# A minibinder for a dienelactone hydrolase domain protein

A tyrosine sits on one of the target's helices, its ring and hydroxyl both within the binder's reach. The target is a dienelactone hydrolase domain-containing protein from Gammaproteobacteria, and the binder has 93 residues. All structures and binding outcomes here are computed, not measured.

Target: MEPCSGQVFSAASAEGNCAFEQGETGHMLLVIVTDIFGAQSELLLQFEQLHSDYVCIQPYDHQPPVFSDDHHAYQYFLQHGGLDAYTYKLNRCLTEYAVQQQPVFLLGFSAGAAACWMNLASKQLTIKACVGFYGSQIRQMTHLTPFYPTELIFAEETHFSVPELMSALADKANLKQSLVPYPHGFINVLSQGYSAEAAGVYWEKIKAGYFIQ

Starting binder: ERRSIEVEFMKLFLQLLKLRLKAFLKSGKDLKKVYKKFKKAMSELFDFRSSLARDGDPEFDEFDEAFDKFRKAFSELEAKLAEDDDDDDDDFF

Predicted complex (target, then binder):
Amino acid sequence: MEPCSGQVFSAASAEGNCAFEQGETGHMLLVIVTDIFGAQSELLLQFEQLHSDYVCIQPYDHQPPVFSDDHHAYQYFLQHGGLDAYTYKLNRCLTEYAVQQQPVFLLGFSAGAAACWMNLASKQLTIKACVGFYGSQIRQMTHLTPFYPTELIFAEETHFSVPELMSALADKANLKQSLVPYPHGFINVLSQGYSAEAAGVYWEKIKAGYFIQ
Amino acid sequence: ERRSIEVEFMKLFLQLLKLRLKAFLKSGKDLKKVYKKFKKAMSELFDFRSSLARDGDPEFDEFDEAFDKFRKAFSELEAKLAEDDDDDDDDFF
Repeated sequence: MEPCSGQVFSAASAEGNCAFEQGETGHMLLVIVTDIFGAQSELLLQFEQLHSDYVCIQPYDHQPPVFSDDHHAYQYFLQHGGLDAYTYKLNRCLTEYAVQQQPVFLLGFSAGAAACWMNLASKQLTIKACVGFYGSQIRQMTHLTPFYPTELIFAEETHFSVPELMSALADKANLKQSLVPYPHGFINVLSQGYSAEAAGVYWEKIKAGYFIQ
Repeated sequence: ERRSIEVEFMKLFLQLLKLRLKAFLKSGKDLKKVYKKFKKAMSELFDFRSSLARDGDPEFDEFDEAFDKFRKAFSELEAKLAEDDDDDDDDFF
């Protein structure tokens, strides 16, 4: 069984400079950890905006079906091992980069952000920084503290208090957090909460290296 | 190096499982529905513990200490289930 099943993607139309390829930071590998929709074609097109090579990690070992809605995607995610399996899959991939002494930048969305959060508490990895978007299941892991620079950007949620979660995470080392007035999934074009304007702002920030600094 | 990183992850997962179990024990939720899941996790983590012992891994004692904490919490789950199943239990000595 392969230790890491992330797919490597080359920037097909990369013409601009990307923060992940700057010489002073060395060649930092961008590792994108998807939400429950997985590596759908429409989502991969959004990643093209970064003009950088990346590895895409998703919960699924094969192409997932086209999901009819967020609920369908979530049920499929649970059927395929849920967050615990996803977190372990990510750990095995990051272990291989650590063995290779390859620095990585983690970009996680929803369940992917929660998987990143668990792995940020592992001090033997080569994570240089992480940004996680709307990782709502982090509320079940507030005992953890990241060993690496981490920014969590929370969205509006209807099933729990985001301010209470942020309070539980207050004062943790290596952590910067914020709450934005957008629904869960606002970055993913396939999500019911998608906002093209908000997604554009955050893709530009990622491309510019805002979260690395 | 791979093994040491895996042991670290499994310790984090043990911590998380113990916290989940403690929360369920306090919640008043139907514990029978989650029992199989925790029992399966216990078995898998025990197998991992056994592999560390078999291989003479220097991190065994530290992992075993974390495992024992989860095992104690799991014993509390089993005790509560025995109380709830008194009507359906066949007594054994």

That tyrosine is target Y88. Each trial makes several replacements in the baseline, the best binder so far, and is compared with it. Residues belong to the binder unless marked as the target's.

## Along the first helix

Does E6D/E8R/L12Q/L16F help or harm predicted binding? It harms it greatly. In the baseline, E6 hydrogen-bonds to target Y88, and E8 to target S122, K123 and Q124. L12 rests on target A121 and S122, and L16 on target M118 and M141. The variant finds no reliable placement, so the cause is unclear, though reversing the charge at position 8 could disrupt its hydrogen bonds.

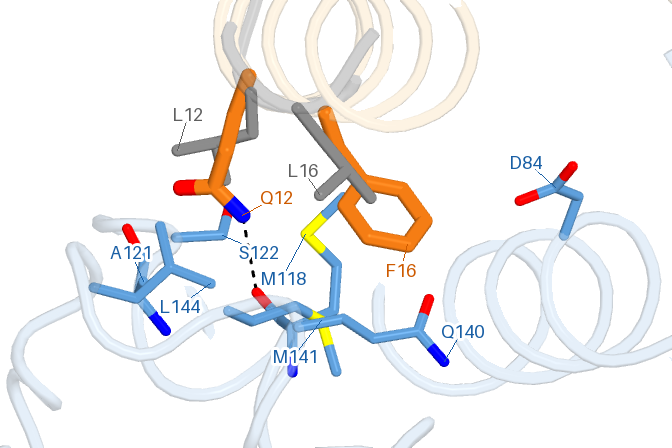
L16F and L12Q near target M118, A121, S122 and M141, with old side chains gray, new ones orange and target residues blue. These views use one predicted model apiece and draw its polar contacts as dashes; the discussion ignores those that don't recur across predictions.

Which way does predicted binding move with I5R/E8Y/R20M? Sharply downward. I5 normally lies against target T95 and Q124, and R20 forms a salt bridge with target D84. Methionine cannot make that bridge, and tyrosine lacks E8's carboxylate. Either could matter, but the model cannot place this variant with confidence.

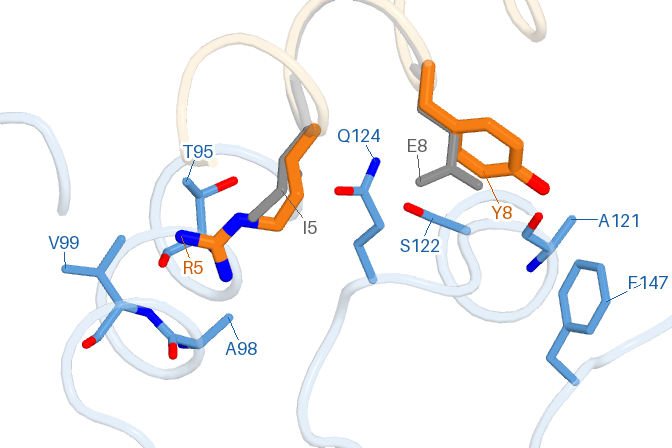
I5R and E8Y laid onto the baseline pose, near target T95, S122 and Q124.

Imagine the baseline with R2N/S4H/E6V/F9N: how would its affinity compare? It is predicted to be far lower. The binder sits differently, without R2's salt bridge to target E96 or the hydrogen bonds from S4 to target Q124. F9 covers target T87, Y88, N91 and M118, whereas N9 meets only target L125. Losing the ring may remove an anchor.

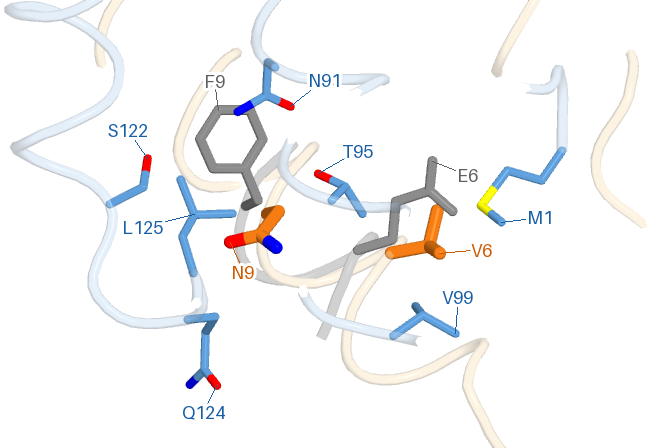
F9N and E6V near target M1, T95 and L125, with the old binder laid onto the new pose.

Is E1Y/E8A/L12M harmful or helpful? Very harmful, by prediction. Y1 keeps the contact with target V99, and M12 those with target A121 and S122. A8, however, makes no lasting contact, and as the binder shifts, E6 loses its hydrogen bond to target Y88. The missing carboxylate at position 8 is the likeliest cause.

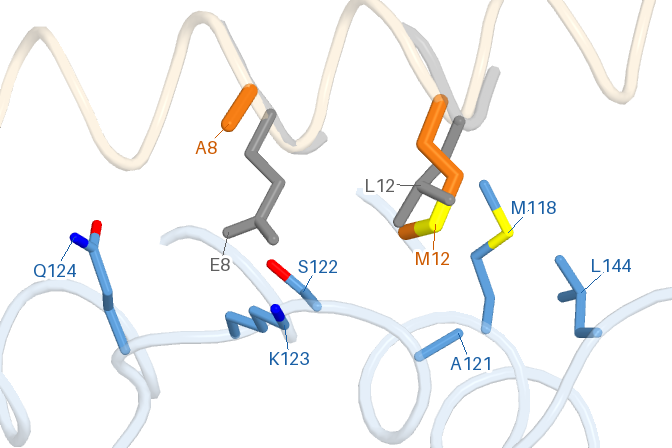
L12M and E8A near target A121, S122, K123 and Q124.

Is S4E/K11T/K37S/F93W predicted to be better, worse or a tie? Better, and it becomes the baseline. E4 only grazes target Q124, to which S4 hydrogen-bonds. Positions 11, 37 and 93 have no lasting target contact before or after, so the contacts do not explain the gain.

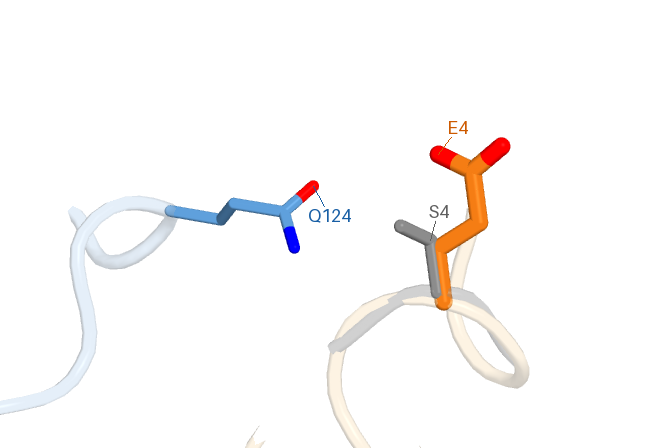
S4E beside target Q124.

## The target's 122–124 loop and nearby helices

Does E8N/K40F/F92G help or harm predicted binding? It harms it. N8 still hydrogen-bonds to target Q124 and the backbone of target K123, but loses target S122. F9 gains contacts, while R2 and I5 lose some. Positions 40 and 92 stay clear of the target, which suggests that the shorter, neutral asparagine substitutes imperfectly for glutamate.

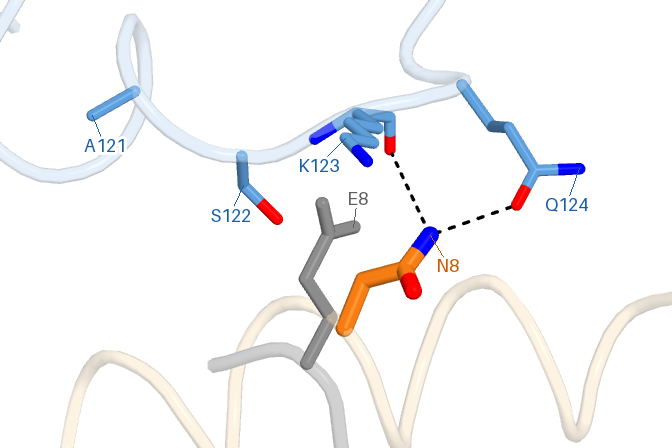
E8N beside target S122, K123 and Q124.

Where does E1M/R2F/F13Y/R20Y take predicted binding? Far downward. It removes the arginines that pair with target E96 and D84, and adds a hydroxyl to the ring that lies on target D84 and M118. Lost charge pairing is a plausible cause, but no trustworthy pose emerges to support it.

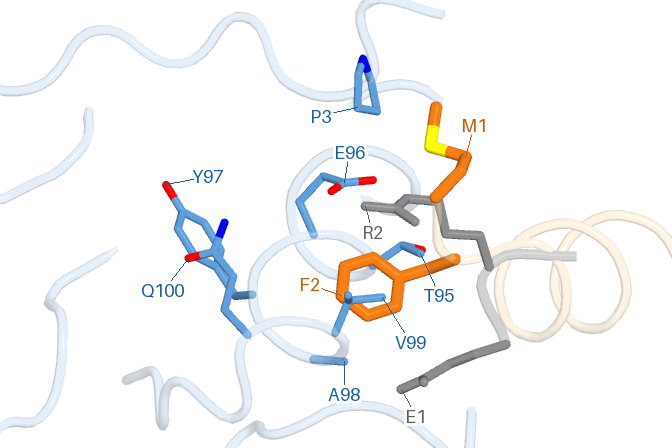
R2F and E1M laid onto the baseline pose, near target T95, E96 and V99.

How would affinity compare with R2E/E4F/I5T/R20N in place? The prediction is much lower. Both arginines go again, and in the baseline pose E2 would face a like charge on target E96. T5 also offers target T95 less nonpolar surface than isoleucine does. These remain inferences, since the variant's position is uncertain.

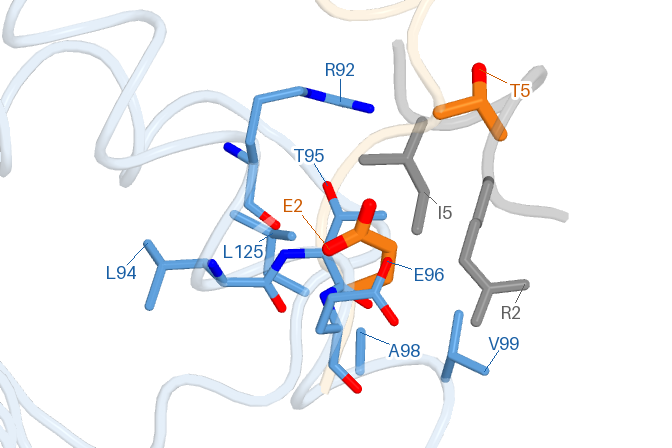
R2E and I5T laid onto the baseline pose, near target R92, T95 and E96.

Is E1I/E8N/M10V/R20Y harmful or helpful? Severely harmful, the model suggests. The binder adopts another pose, in which none of the new residues holds a contact. M10's packing against target Y88 disappears, along with E8's hydrogen bonds and R20's salt bridge, so blame cannot be assigned singly.

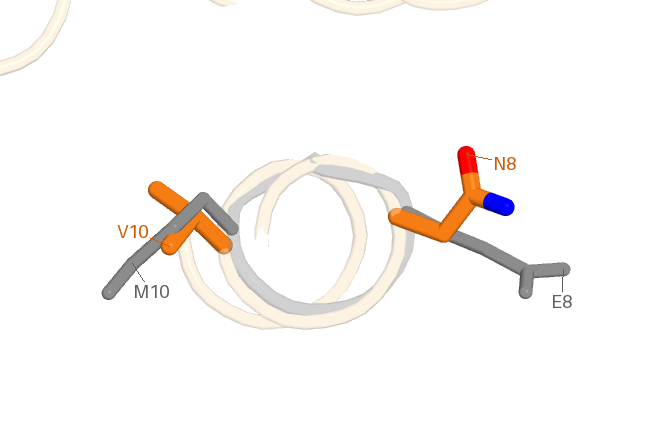
E8N and M10V with the old binder laid onto the new pose, where no target residue is near enough to draw.

## Around target D84 and M118

Does E8N/F13W/D91L come out better, worse or tied in predicted binding? Worse. W13 touches target M118 but gives up target D84, and position 91 remains out of contact. N8 again loses target S122, and R2 and I5 lose the same contacts as with E8N/K40F/F92G. That repetition points toward E8N.

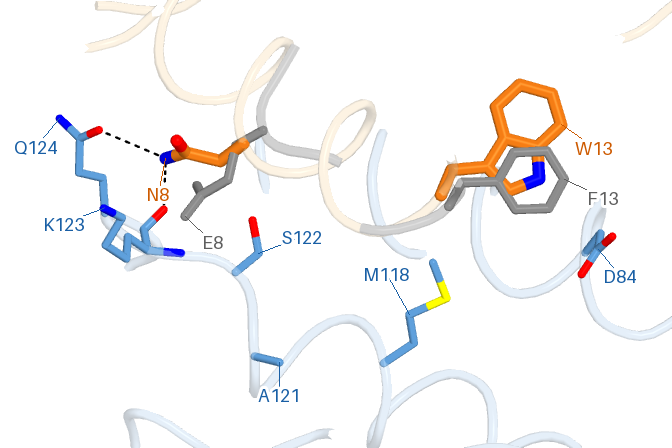
E8N and F13W near target D84, M118, S122 and Q124.

Does F13W/L16T/K40F help or harm predicted binding? It helps, and becomes the baseline. In a shifted pose, W13 lies against target D84, Y88 and M118 and hydrogen-bonds to target D84, which phenylalanine's ring cannot do. T16 keeps target M118 and M141 and adds a hydrogen bond to target H143. F40 brings the second helix against target D84, A85 and Y88, although E6 loses its bond to that tyrosine. F13W and K40F each appeared in a losing variant alongside E8N, so their value may depend on their partners.

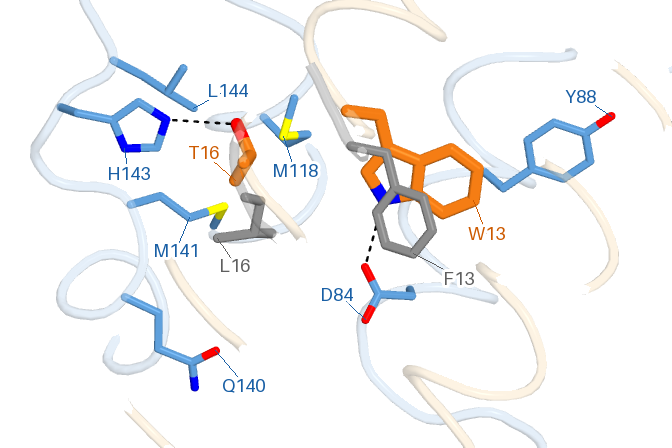
L16T and F13W near target D84, Y88, M118, M141 and H143.

## Both helices and the tail

Which direction does predicted binding take with F9Y/R20E/D91Q? Steeply downward. Y9 keeps the ring's contacts and adds a hydrogen bond to the backbone of target Y88, but E44 loses its own bond to that residue. E20 forfeits the salt bridge to target D84 and hardly reaches target Q140. Q91 drops D91's contacts with target H71 and Y74. Reversing the charge near target D84 probably contributes.

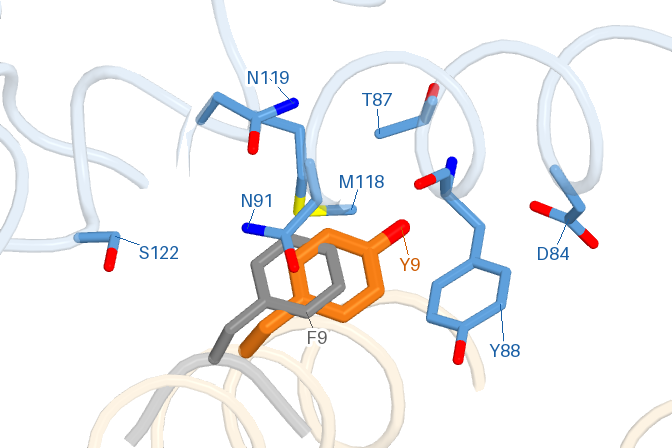
F9Y among target T87, Y88, N91 and M118.

Suppose the baseline carried L17H/K33W/F92D/W93N: how would its affinity compare? It is predicted to be lower. H17 gains a hydrogen bond to target T87, and W33 reaches target Q79 as well as L78. But the tail lets go: F92 no longer meets target Y74 and H159, nor W93 target I36, D70, Y74, R139 and H184, once small polar residues replace them. E8 also loses its bonds to target Q124. These losses seem to outweigh the gains.

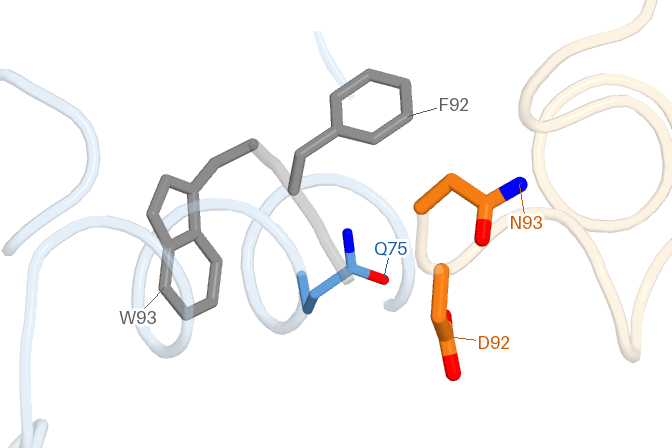
W93N and F92D near target Q75, with the old binder laid onto the new pose.

Is E6Q/F9Q/F40R harmful or helpful? Strongly harmful, as predicted. Q6 lacks the charge for E6's salt bridge to target R92, and polar side chains replace the rings at 9 and 40. Lost aromatic packing is a reasonable explanation, though no dependable pose is available.

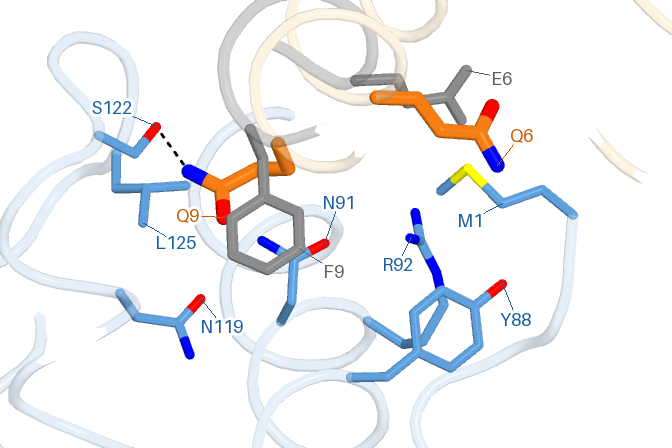
F9Q and E6Q near target Y88, N91 and R92.

Is the prediction for F9Y/S37N/F92Q/W93N better, worse or a tie? Much worse. S37 hydrogen-bonds to the backbone of target G81, L83 and D84, and the larger N37 keeps none of this. Positions 92 and 93 detach, and E6 loses its salt bridge. Y9 again bonds to the backbone of target Y88, apparently without making up for the losses.

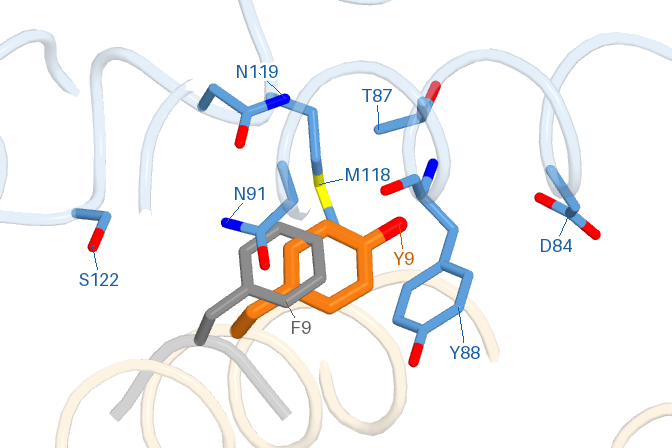
F9Y beside target T87, Y88, N91 and M118.

## What the target wants

The best design combines S4E/K11T/K37S/F93W with F13W/L16T/K40F. It has a confidently modelled interface and is predicted to bind far better than the starting binder.

Best binder: ERREIEVEFMTLWLQTLKLRLKAFLKSGKDLKKVYKSFKFAMSELFDFRSSLARDGDPEFDEFDEAFDKFRKAFSELEAKLAEDDDDDDDDFW

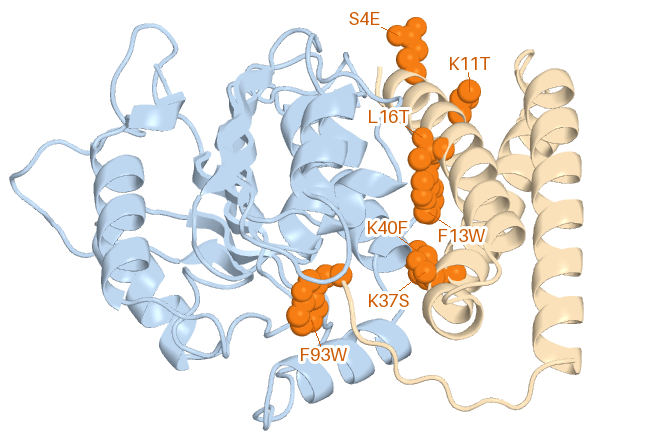
The whole complex, with the target pale blue, the binder pale orange and side chains that differ from the start as orange spheres.

The predictions favor an aromatic core of F9, W13 and F40 along the target surface spanning D84, T87, Y88 and M118. Around it, they favor glutamate at 8 for the target's 122–124 loop, and complementary charges: R20 for target D84, R2 for target E96 and E6 for target R92. Nonpolar I5 and L12 add packing, small hydroxyl side chains suit 16 and 37, and the tail makes its contacts through D91 and the rings at 92 and 93.

They argue against replacing E8, F9 or R20, since every variant that does so fares worse, and against small polar residues at 92 and 93. No replacement is tested alone, so each of these preferences is an inference from combinations.